Substitutions in a helical minibinder against an ArsR-type helix-turn-helix protein

Target, an HTH arsR-type domain-containing protein from Desulfarculaceae, or possibly one domain of it: MSSLAESQERADAVTEMVKAIAHPVRLRIISLLCQSDQRVIFMAERLERTPAAVSQQLRILRMSGLVSTERREGEVFYTLANPQLRQLLACLDGCQAA

Starting binder, 72 residues: NRSERLRAKKDELADLFIEYFDYVEAYEAAKRRGGSEERIEDLKEIIRVLAEEIVTLLKIIVKEEEEMEEQQ

In silico complex, binder last:
Amino acid sequence: MSSLAESQERADAVTEMVKAIAHPVRLRIISLLCQSDQRVIFMAERLERTPAAVSQQLRILRMSGLVSTERREGEVFYTLANPQLRQLLACLDGCQAA
Amino acid sequence: NRSERLRAKKDELADLFIEYFDYVEAYEAAKRRGGSEERIEDLKEIIRVLAEEIVTLLKIIVKEEEEMEEQQ
Repeated sequence: MSSLAESQERADAVTEMVKAIAHPVRLRIISLLCQSDQRVIFMAERLERTPAAVSQQLRILRMSGLVSTERREGEVFYTLANPQLRQLLACLDGCQAA
Repeated sequence: NRSERLRAKKDELADLFIEYFDYVEAYEAAKRRGGSEERIEDLKEIIRVLAEEIVTLLKIIVKEEEEMEEQQ
């Protein structure tokens, strides 16, 4: 069993994750990234927002550890940082939500 | 009030995430130890149900966030 300090750190981390994903724009970004790794320009077009606005939201997700970046052929792609999070959220597009 | 109810929902969501991750860890441990097929399937079903509950509550919270922003 983890120490009390480790358990509290885990609970705090989950709380920060909830704050980061429980946002209208950020959840849409997560949904797109569940489908595929993406560039800012593509996400901005799909969300009908400016690249600057999407980049600001992506920065919040990066600081929370939910997305990471990878450079491919001179372009920056954003990815979901945790495979388990991808599995959980994969059903956002096709989940049976009441 | 509305703000307090939304905070309570976020606390509930955090609890569901913690429970989800705990069951995922138990599932992975059972697979490493070669646990019974029945136990592994039971864990998978629990994880699936938790994931559905998480997504449902998350959508509710996001909708309520949008409504609060529109009234400001």

The site is largely nonpolar. The binder's first helix lies against target Ala11, Val14, Met17, Val18, Ile21 and Leu88, and forms a salt bridge with target Arg10. Its second helix covers target Ile21 through Pro24 and Leu27, along with the stretch around target Leu88 and Leu92. All structures here are computed, and each change in binding is a prediction model's rating of the interface, not a measurement.

Each mutant is compared with its parent, the best design so far. Substitutions are always in the binder.

1. Val24 to Asn with Glu66 to Met scores about level with the parent. Asn24 rests against target Gln84, which valine only grazed, and Met66 meets target Pro24 as glutamate did. Both positions seem tolerant of a change in polarity, but neither substitution is kept.

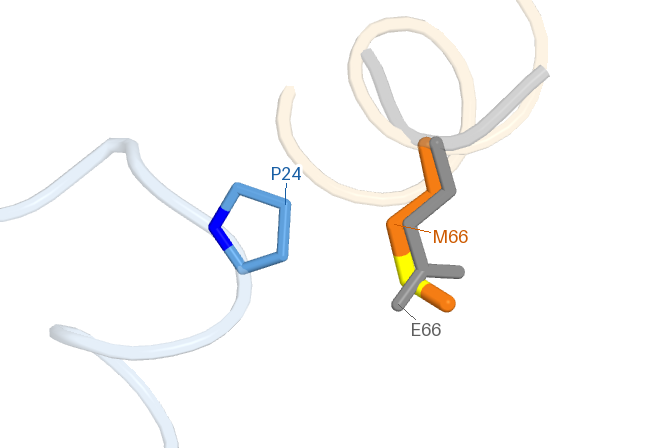
Glu66 to Met beside target Pro24, with the old side chain gray, the new one orange and the target blue. Throughout, dashed lines are the polar contacts of just the one model drawn; the text goes by what most predictions agree on, which may be fewer bonds.

2. Leu13 to Met with Leu58 to Ala gives a large predicted loss. In the parent, Leu13 touches target Val18, and Leu58 sits among target Ile21, Ala22 and Leu27. The mutant cannot be placed reliably. Alanine would probably leave that nonpolar hollow unfilled, although the methionine may share the blame.

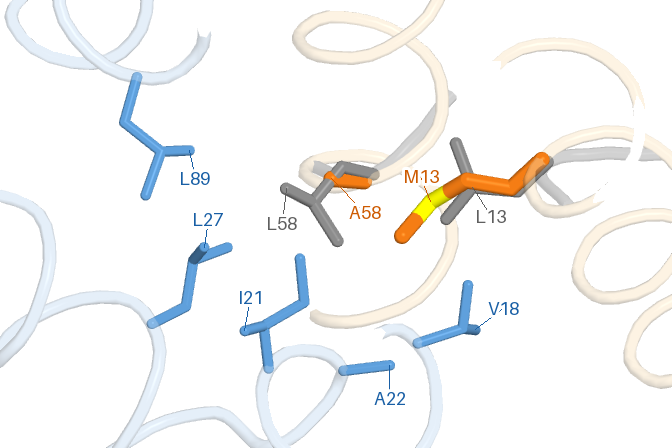
Leu58 to Ala and Leu13 to Met, with target Val18, Ile21, Ala22 and Leu27.

3. Ala14 to His with Phe17 to Tyr is strongly disfavored by the calculation, which finds no dependable complex. Binder Phe17 normally lies amid target Val14, Met17, Val18, Ile21 and Leu88, poor surroundings for a hydroxyl. Histidine may also be too large where alanine just brushed target Val14, Thr15 and Val18.

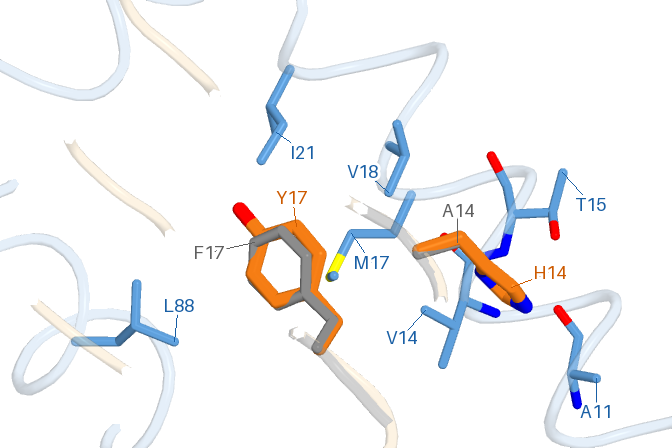
Phe17 to Tyr and Ala14 to His, overlaid on the parent's pose near target Val14, Thr15 and Val18.

4. With Val55 to Asn, Leu58 to Ile and Lys59 to Arg, predicted affinity is far lower and the binding mode is uncertain. Asparagine puts an amide where valine met target Cys91, Leu92 and Cys95, while isoleucine changes the shape facing target Ile21. Either could be costly, and arginine's part near target Leu92 cannot be separated.

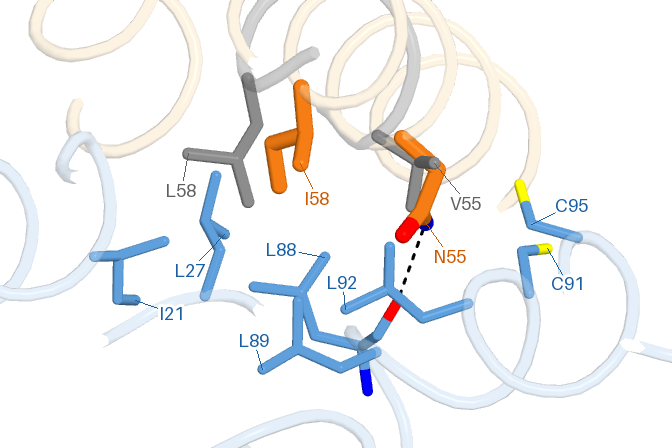
Leu58 to Ile and Val55 to Asn, with target Ile21, Leu27, Cys91 and Leu92.

5. Tyr20 to Leu, Leu58 to Phe and Glu66 to Met together score far below the parent, with no trustworthy structure. Met66 was tolerated in mutant 1, so suspicion falls on the others: phenylalanine may crowd target Ile21, Ala22 and Leu27, and Leu20 lacks the ring that covered target Leu88.

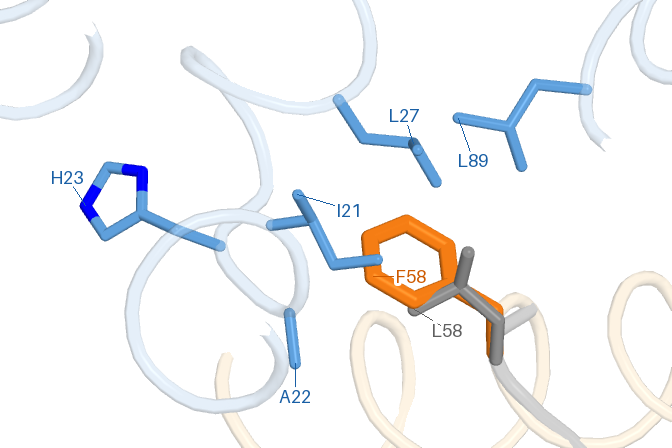
Leu58 to Phe, overlaid on the parent's pose near target Ile21, Ala22 and Leu27.

6. Phe17 to Asn, Tyr20 to Ala and Val62 to Pro are expected to hurt severely. The binder finds no settled position. Both rings that met target Leu88 are gone, and proline may distort the second helix where valine lay against target Ala22, His23, Pro24 and Leu27.

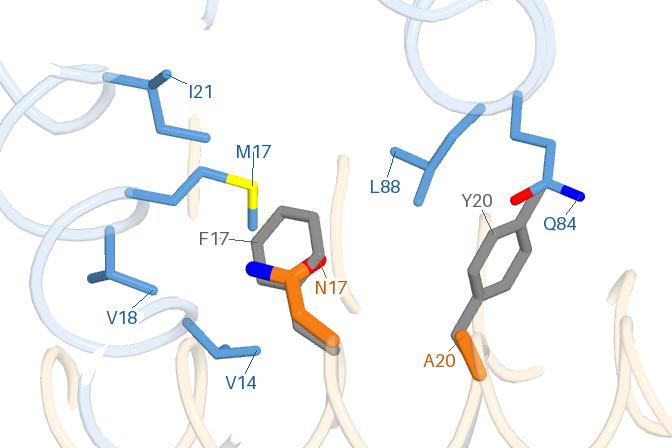
Phe17 to Asn and Tyr20 to Ala, overlaid on the parent's pose near target Met17, Ile21 and Leu88.

7. Thr56 to Pro with Glu65 to Val leaves predicted affinity essentially unchanged. Position 56 has no lasting contact with the target in either form, and Val65 takes over glutamate's contact with target Pro24. Binder Glu69 gains a hydrogen bond to target His23, without evident net benefit. The starting design remains the parent.

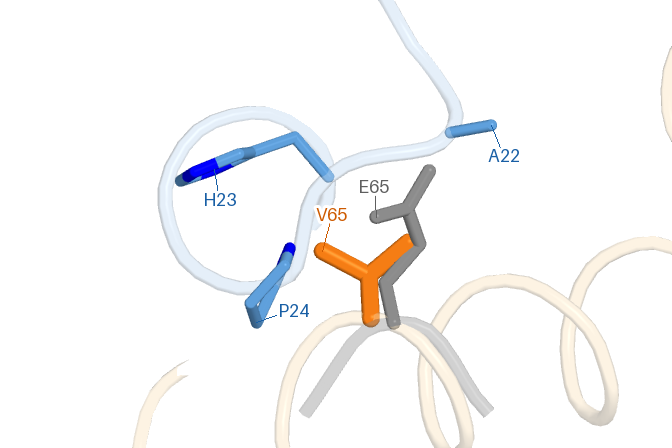
Glu65 to Val, with target Ala22, His23 and Pro24.

8. Tyr20 to Met with Glu65 to Phe brings a steep predicted loss and an ill-defined complex. Flexible methionine may cover target Leu88 less well than the flat tyrosine ring, or phenylalanine may be too bulky beside target Pro24, where the smaller valine was accepted.

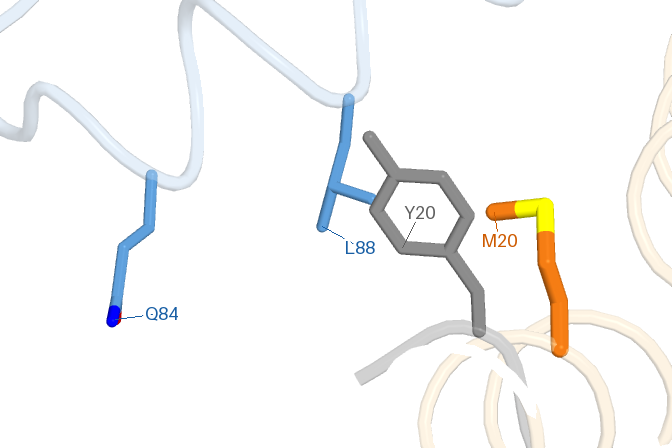
Tyr20 to Met, with target Gln84 and Leu88.

9. Leu6 to Ile with Lys10 to Val scores above the parent and replaces it. Neither residue at position 6 holds a target contact. Lys10 skimmed target Val18, and Val10 skims both Val18 and Lys19, while binder Ala14 now settles against target Thr15. Removing a positive charge near target Lys19 may help the helix seat, though these light contacts explain little.

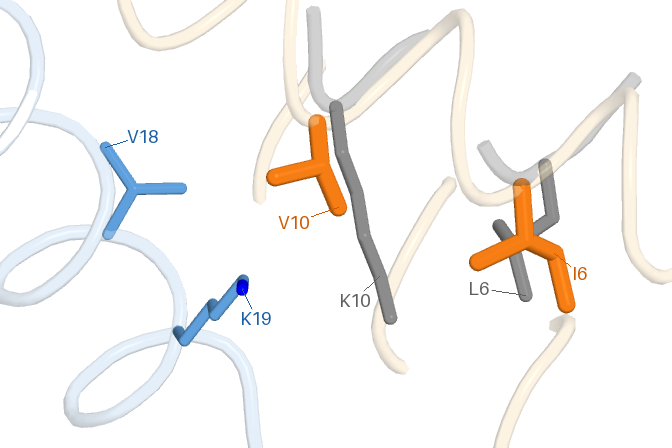
Lys10 to Val and Leu6 to Ile, with target Val18 and Lys19.

10. For Ala14 to Leu with Glu66 to Ala, predicted affinity is much lower, and no clear docking emerges. Binder Ala14 already touches target Thr15, so leucine probably has too little room. Shortening residue 66 may also sacrifice its contact with target Pro24.

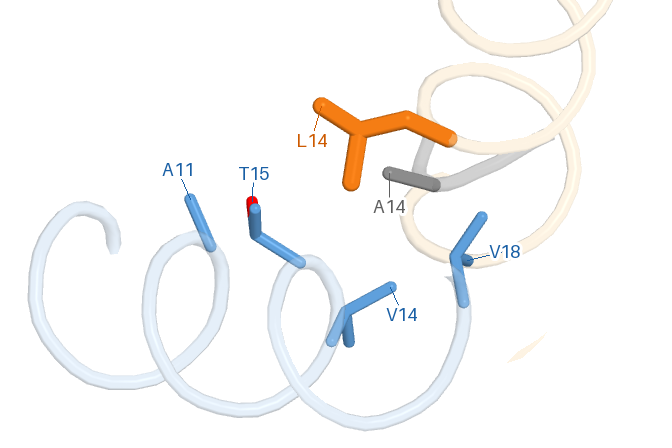
Ala14 to Leu, with target Ala11, Val14, Thr15 and Val18.

11. Phe17 to Leu, Phe21 to Tyr and Asp22 to His are heavily disfavored, leaving the bound arrangement unresolved. Leucine would fill less of the pocket around target Val18 and Ile21, tyrosine adds a hydroxyl near target Met17 and Gln84, and histidine cannot keep the salt bridge to target Arg10. Any of these could contribute.

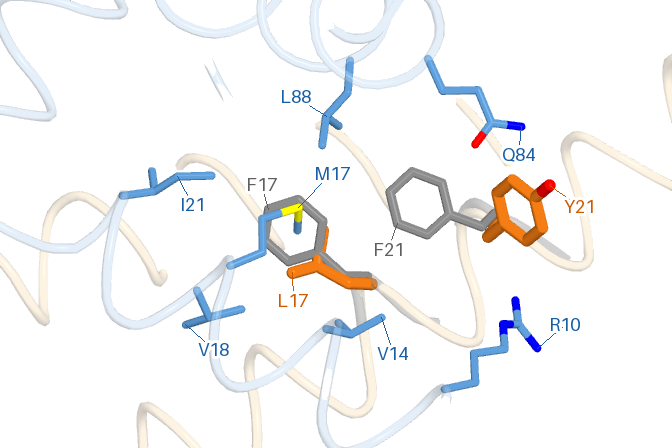
Phe17 to Leu and Phe21 to Tyr, overlaid on the parent's pose near target Met17, Ile21 and Gln84.

12. Ala14 to Ser, Phe17 to Tyr and Lys59 to Arg produce a large predicted loss, with no reliable geometry. Lys59 hardly reaches target Leu92 in this parent, which points toward the new hydroxyls in the closely packed first helix. Tyr17 recurs from mutant 3, but again alongside a change at position 14, so its own cost is unknown.

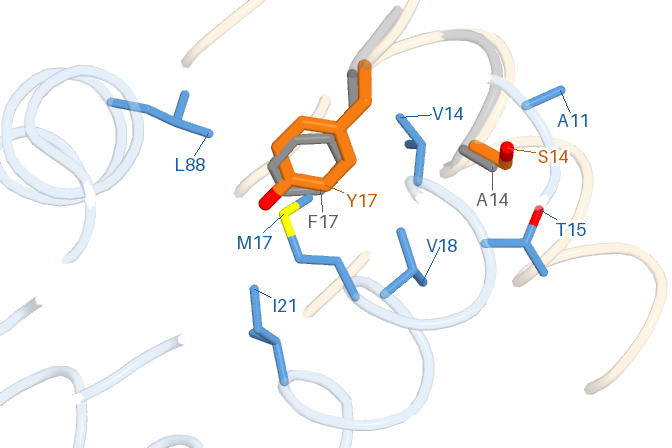
Phe17 to Tyr and Ala14 to Ser, overlaid on the parent's pose near target Val14, Thr15 and Ile21.

13. Ile18 to Tyr, Val24 to Ser and Lys59 to Tyr score far below the parent, and the binder's placement becomes doubtful. Of the residues replaced, only Ile18 was firmly engaged, against target Ala11 and Val14. A long aromatic side chain may fit poorly against that helix face.

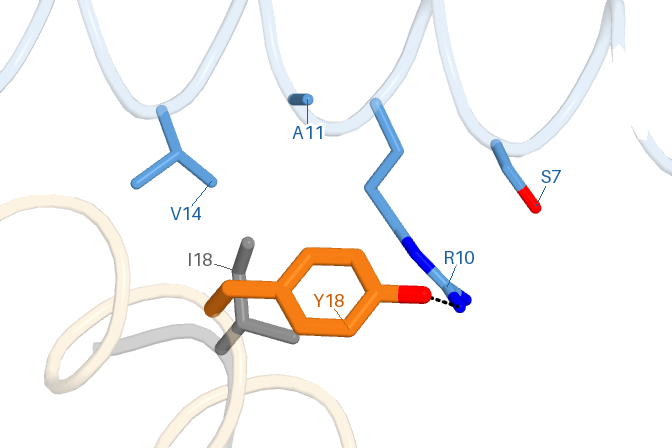
Ile18 to Tyr, with target Ser7, Arg10, Ala11 and Val14.

14. Val24 to Thr, Glu25 to Asp and Glu65 to Val yield a predicted gain, and all are carried forward. Threonine, similar to valine in shape, adds a hydroxyl and now hydrogen-bonds to target Gln84, which Asp25 also begins to approach. Val65 lies against target Pro24, whereas glutamate in this parent only grazed target Ala22. Binder Val10 firms up on target Val18 and Phe17 reaches target Leu85, although Arg7 nears the like charge of target Lys19. Since Val65 was part of the neutral mutant 7, the polar pair is a plausible but unproven source of the gain.

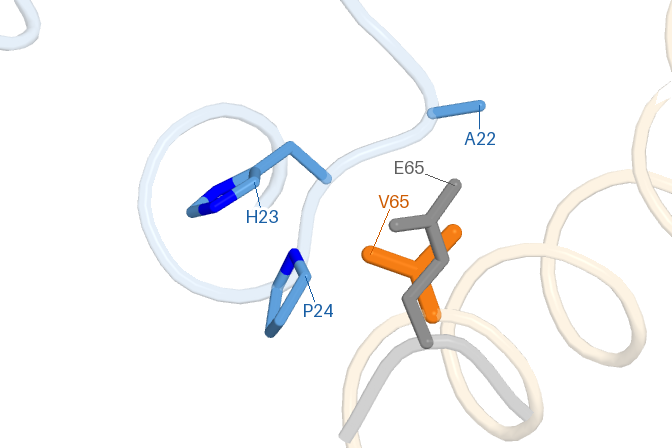
Glu65 to Val beside target Ala22, His23 and Pro24.

15. Leu13 to Ile, Glu52 to Gln and Leu58 to Ile are expected to hurt greatly. Ile13 still meets target Val18, and position 52 stays off the interface. Ile58 keeps target Ile21 and Leu27 but loses Ala22. Binder Phe17 trades target Ile21 for Val14, and Tyr20 bonds to the backbone of target Gln84. Branching closer to the backbone may shift the binder into a poorer fit.

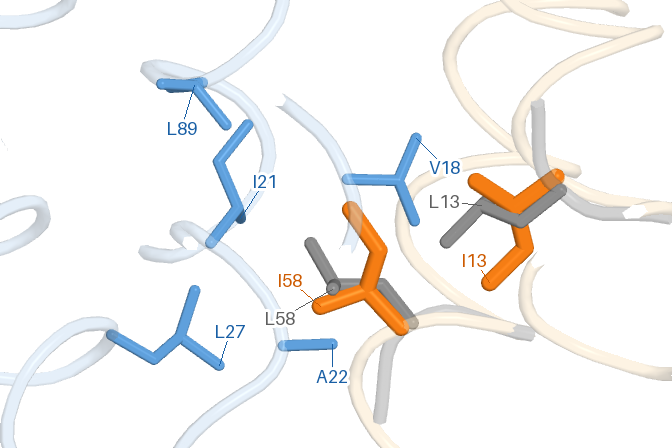
Leu58 to Ile and Leu13 to Ile, with target Val18, Ile21, Ala22 and Leu27.

16. Val10 to Tyr with Leu13 to His lowers predicted affinity sharply. Both rings retain contact with target Val18, Tyr10 adds target Lys19, and Tyr20 engages target Gln84, yet binder Leu58 loses target Leu27. The added bulk may tilt the binder, and polar histidine probably suits Val18 less well than leucine.

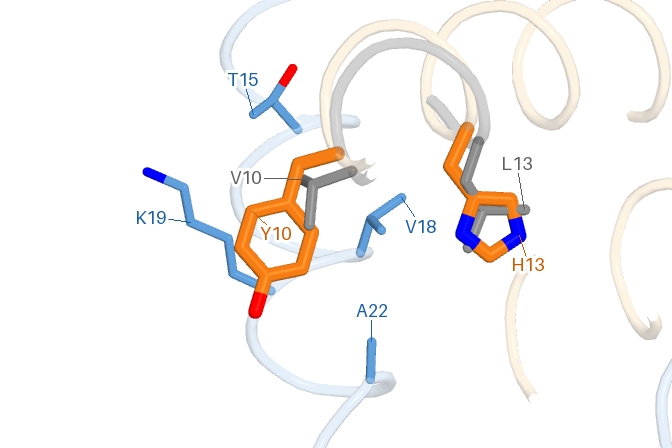
Val10 to Tyr and Leu13 to His, with target Thr15, Val18, Lys19 and Ala22.

17. Arg7 to Asn with Ile18 to Phe is strongly disfavored by the calculation. Asparagine removes the like charge near target Lys19, and Phe18 reaches target Arg10 as well as Ala11 and Val14. However, binder Ala14 leaves target Val14 and Thr15, and Glu69 loses its bond to target His23. The ring may wedge the helices apart, which would also fit mutant 13.

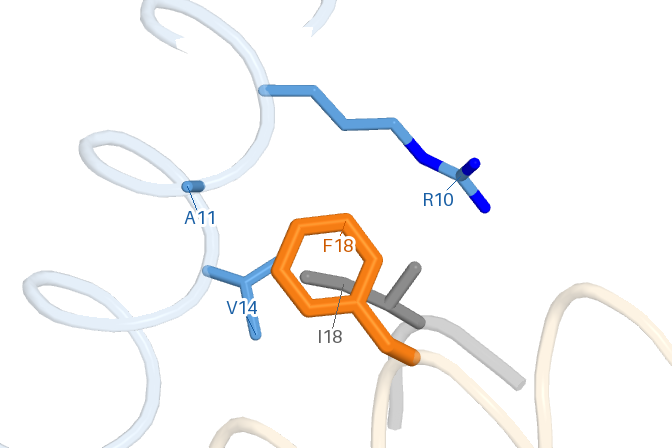
Ile18 to Phe, with target Arg10, Ala11 and Val14.

18. Ile54 to Ala, Val62 to Met and Glu69 to Gln cause a major predicted loss, with no credible complex. Alanine would withdraw from target Leu88, methionine may overfill the space between target Ala22 and Leu27, and glutamine may bond more weakly to target His23. Their shares cannot be told apart.

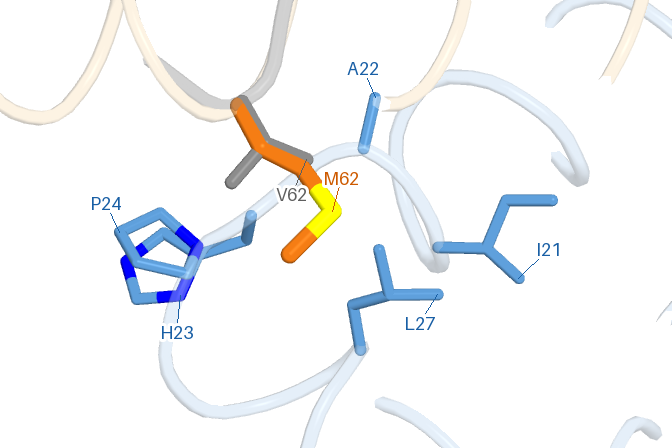
Val62 to Met, overlaid on the parent's pose near target Ala22, His23, Pro24 and Leu27.

19. Val55 to Ile with Thr56 to Pro is favored by the calculation, and both are kept. Valine met target Leu92, whereas isoleucine, one carbon larger, spans Leu88 and Leu92. Binder Tyr20 gains a hydrogen bond to the backbone of target Leu88, and Arg7 is no longer close to target Lys19. Pro56 stays off the interface and appeared in the neutral mutant 7, so fuller packing by Ile55 is the likelier cause, though proline could also adjust the helix.

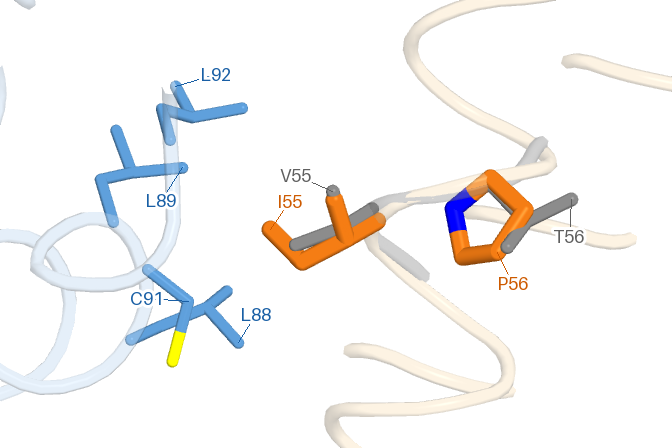
Val55 to Ile and Thr56 to Pro, with target Leu88, Leu89, Cys91 and Leu92.

The best design is mutant 19, which also inherits the substitutions of mutants 9 and 14. It scores far above the starting binder, and its interface is modelled with confidence.

Final binder: NRSERIRAKVDELADLFIEYFDYTDAYEAAKRRGGSEERIEDLKEIIRVLAEEIIPLLKIIVKEVEEMEEQQ

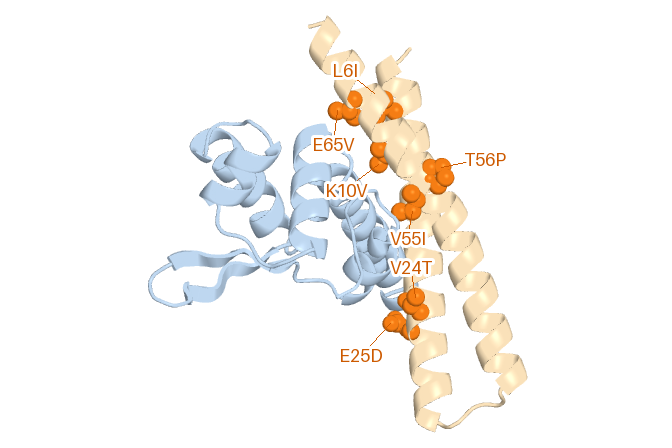
The final complex, with the target pale blue, the binder pale orange and side chains that differ from the start as orange spheres.

Against this target, the predictions favor a closely fitted nonpolar core. On the binder's first helix, Phe17 occupies the pocket of target Met17, Val18, Ile21, Leu85 and Leu88, supported by aliphatic Val10, Leu13 and Ile18, a small Ala14, and the rings of Tyr20 and Phe21. On the second, Leu58 and Val62 fit around target Ala22 and Leu27, Ile54 and Ile55 cover the patch at target Leu88 and Leu92, and Val65 meets target Pro24. At the rim, the favored design has polar partners: Asp22 for target Arg10, Thr24 and Asp25 for target Gln84, and Glu69 for target His23.

Because every mutant combines substitutions, the cautions are inferences. The predictions disfavor designs that enlarge binder Ala14, put a ring at position 18, replace Phe17 or Tyr20, bring polar groups into the core, or alter the size or branching of Leu13, Leu58 or Val62. They favor modest adjustments around that core, such as an uncharged side chain near target Lys19, short hydrogen-bonding groups near target Gln84, and slightly more aliphatic bulk over target Leu88.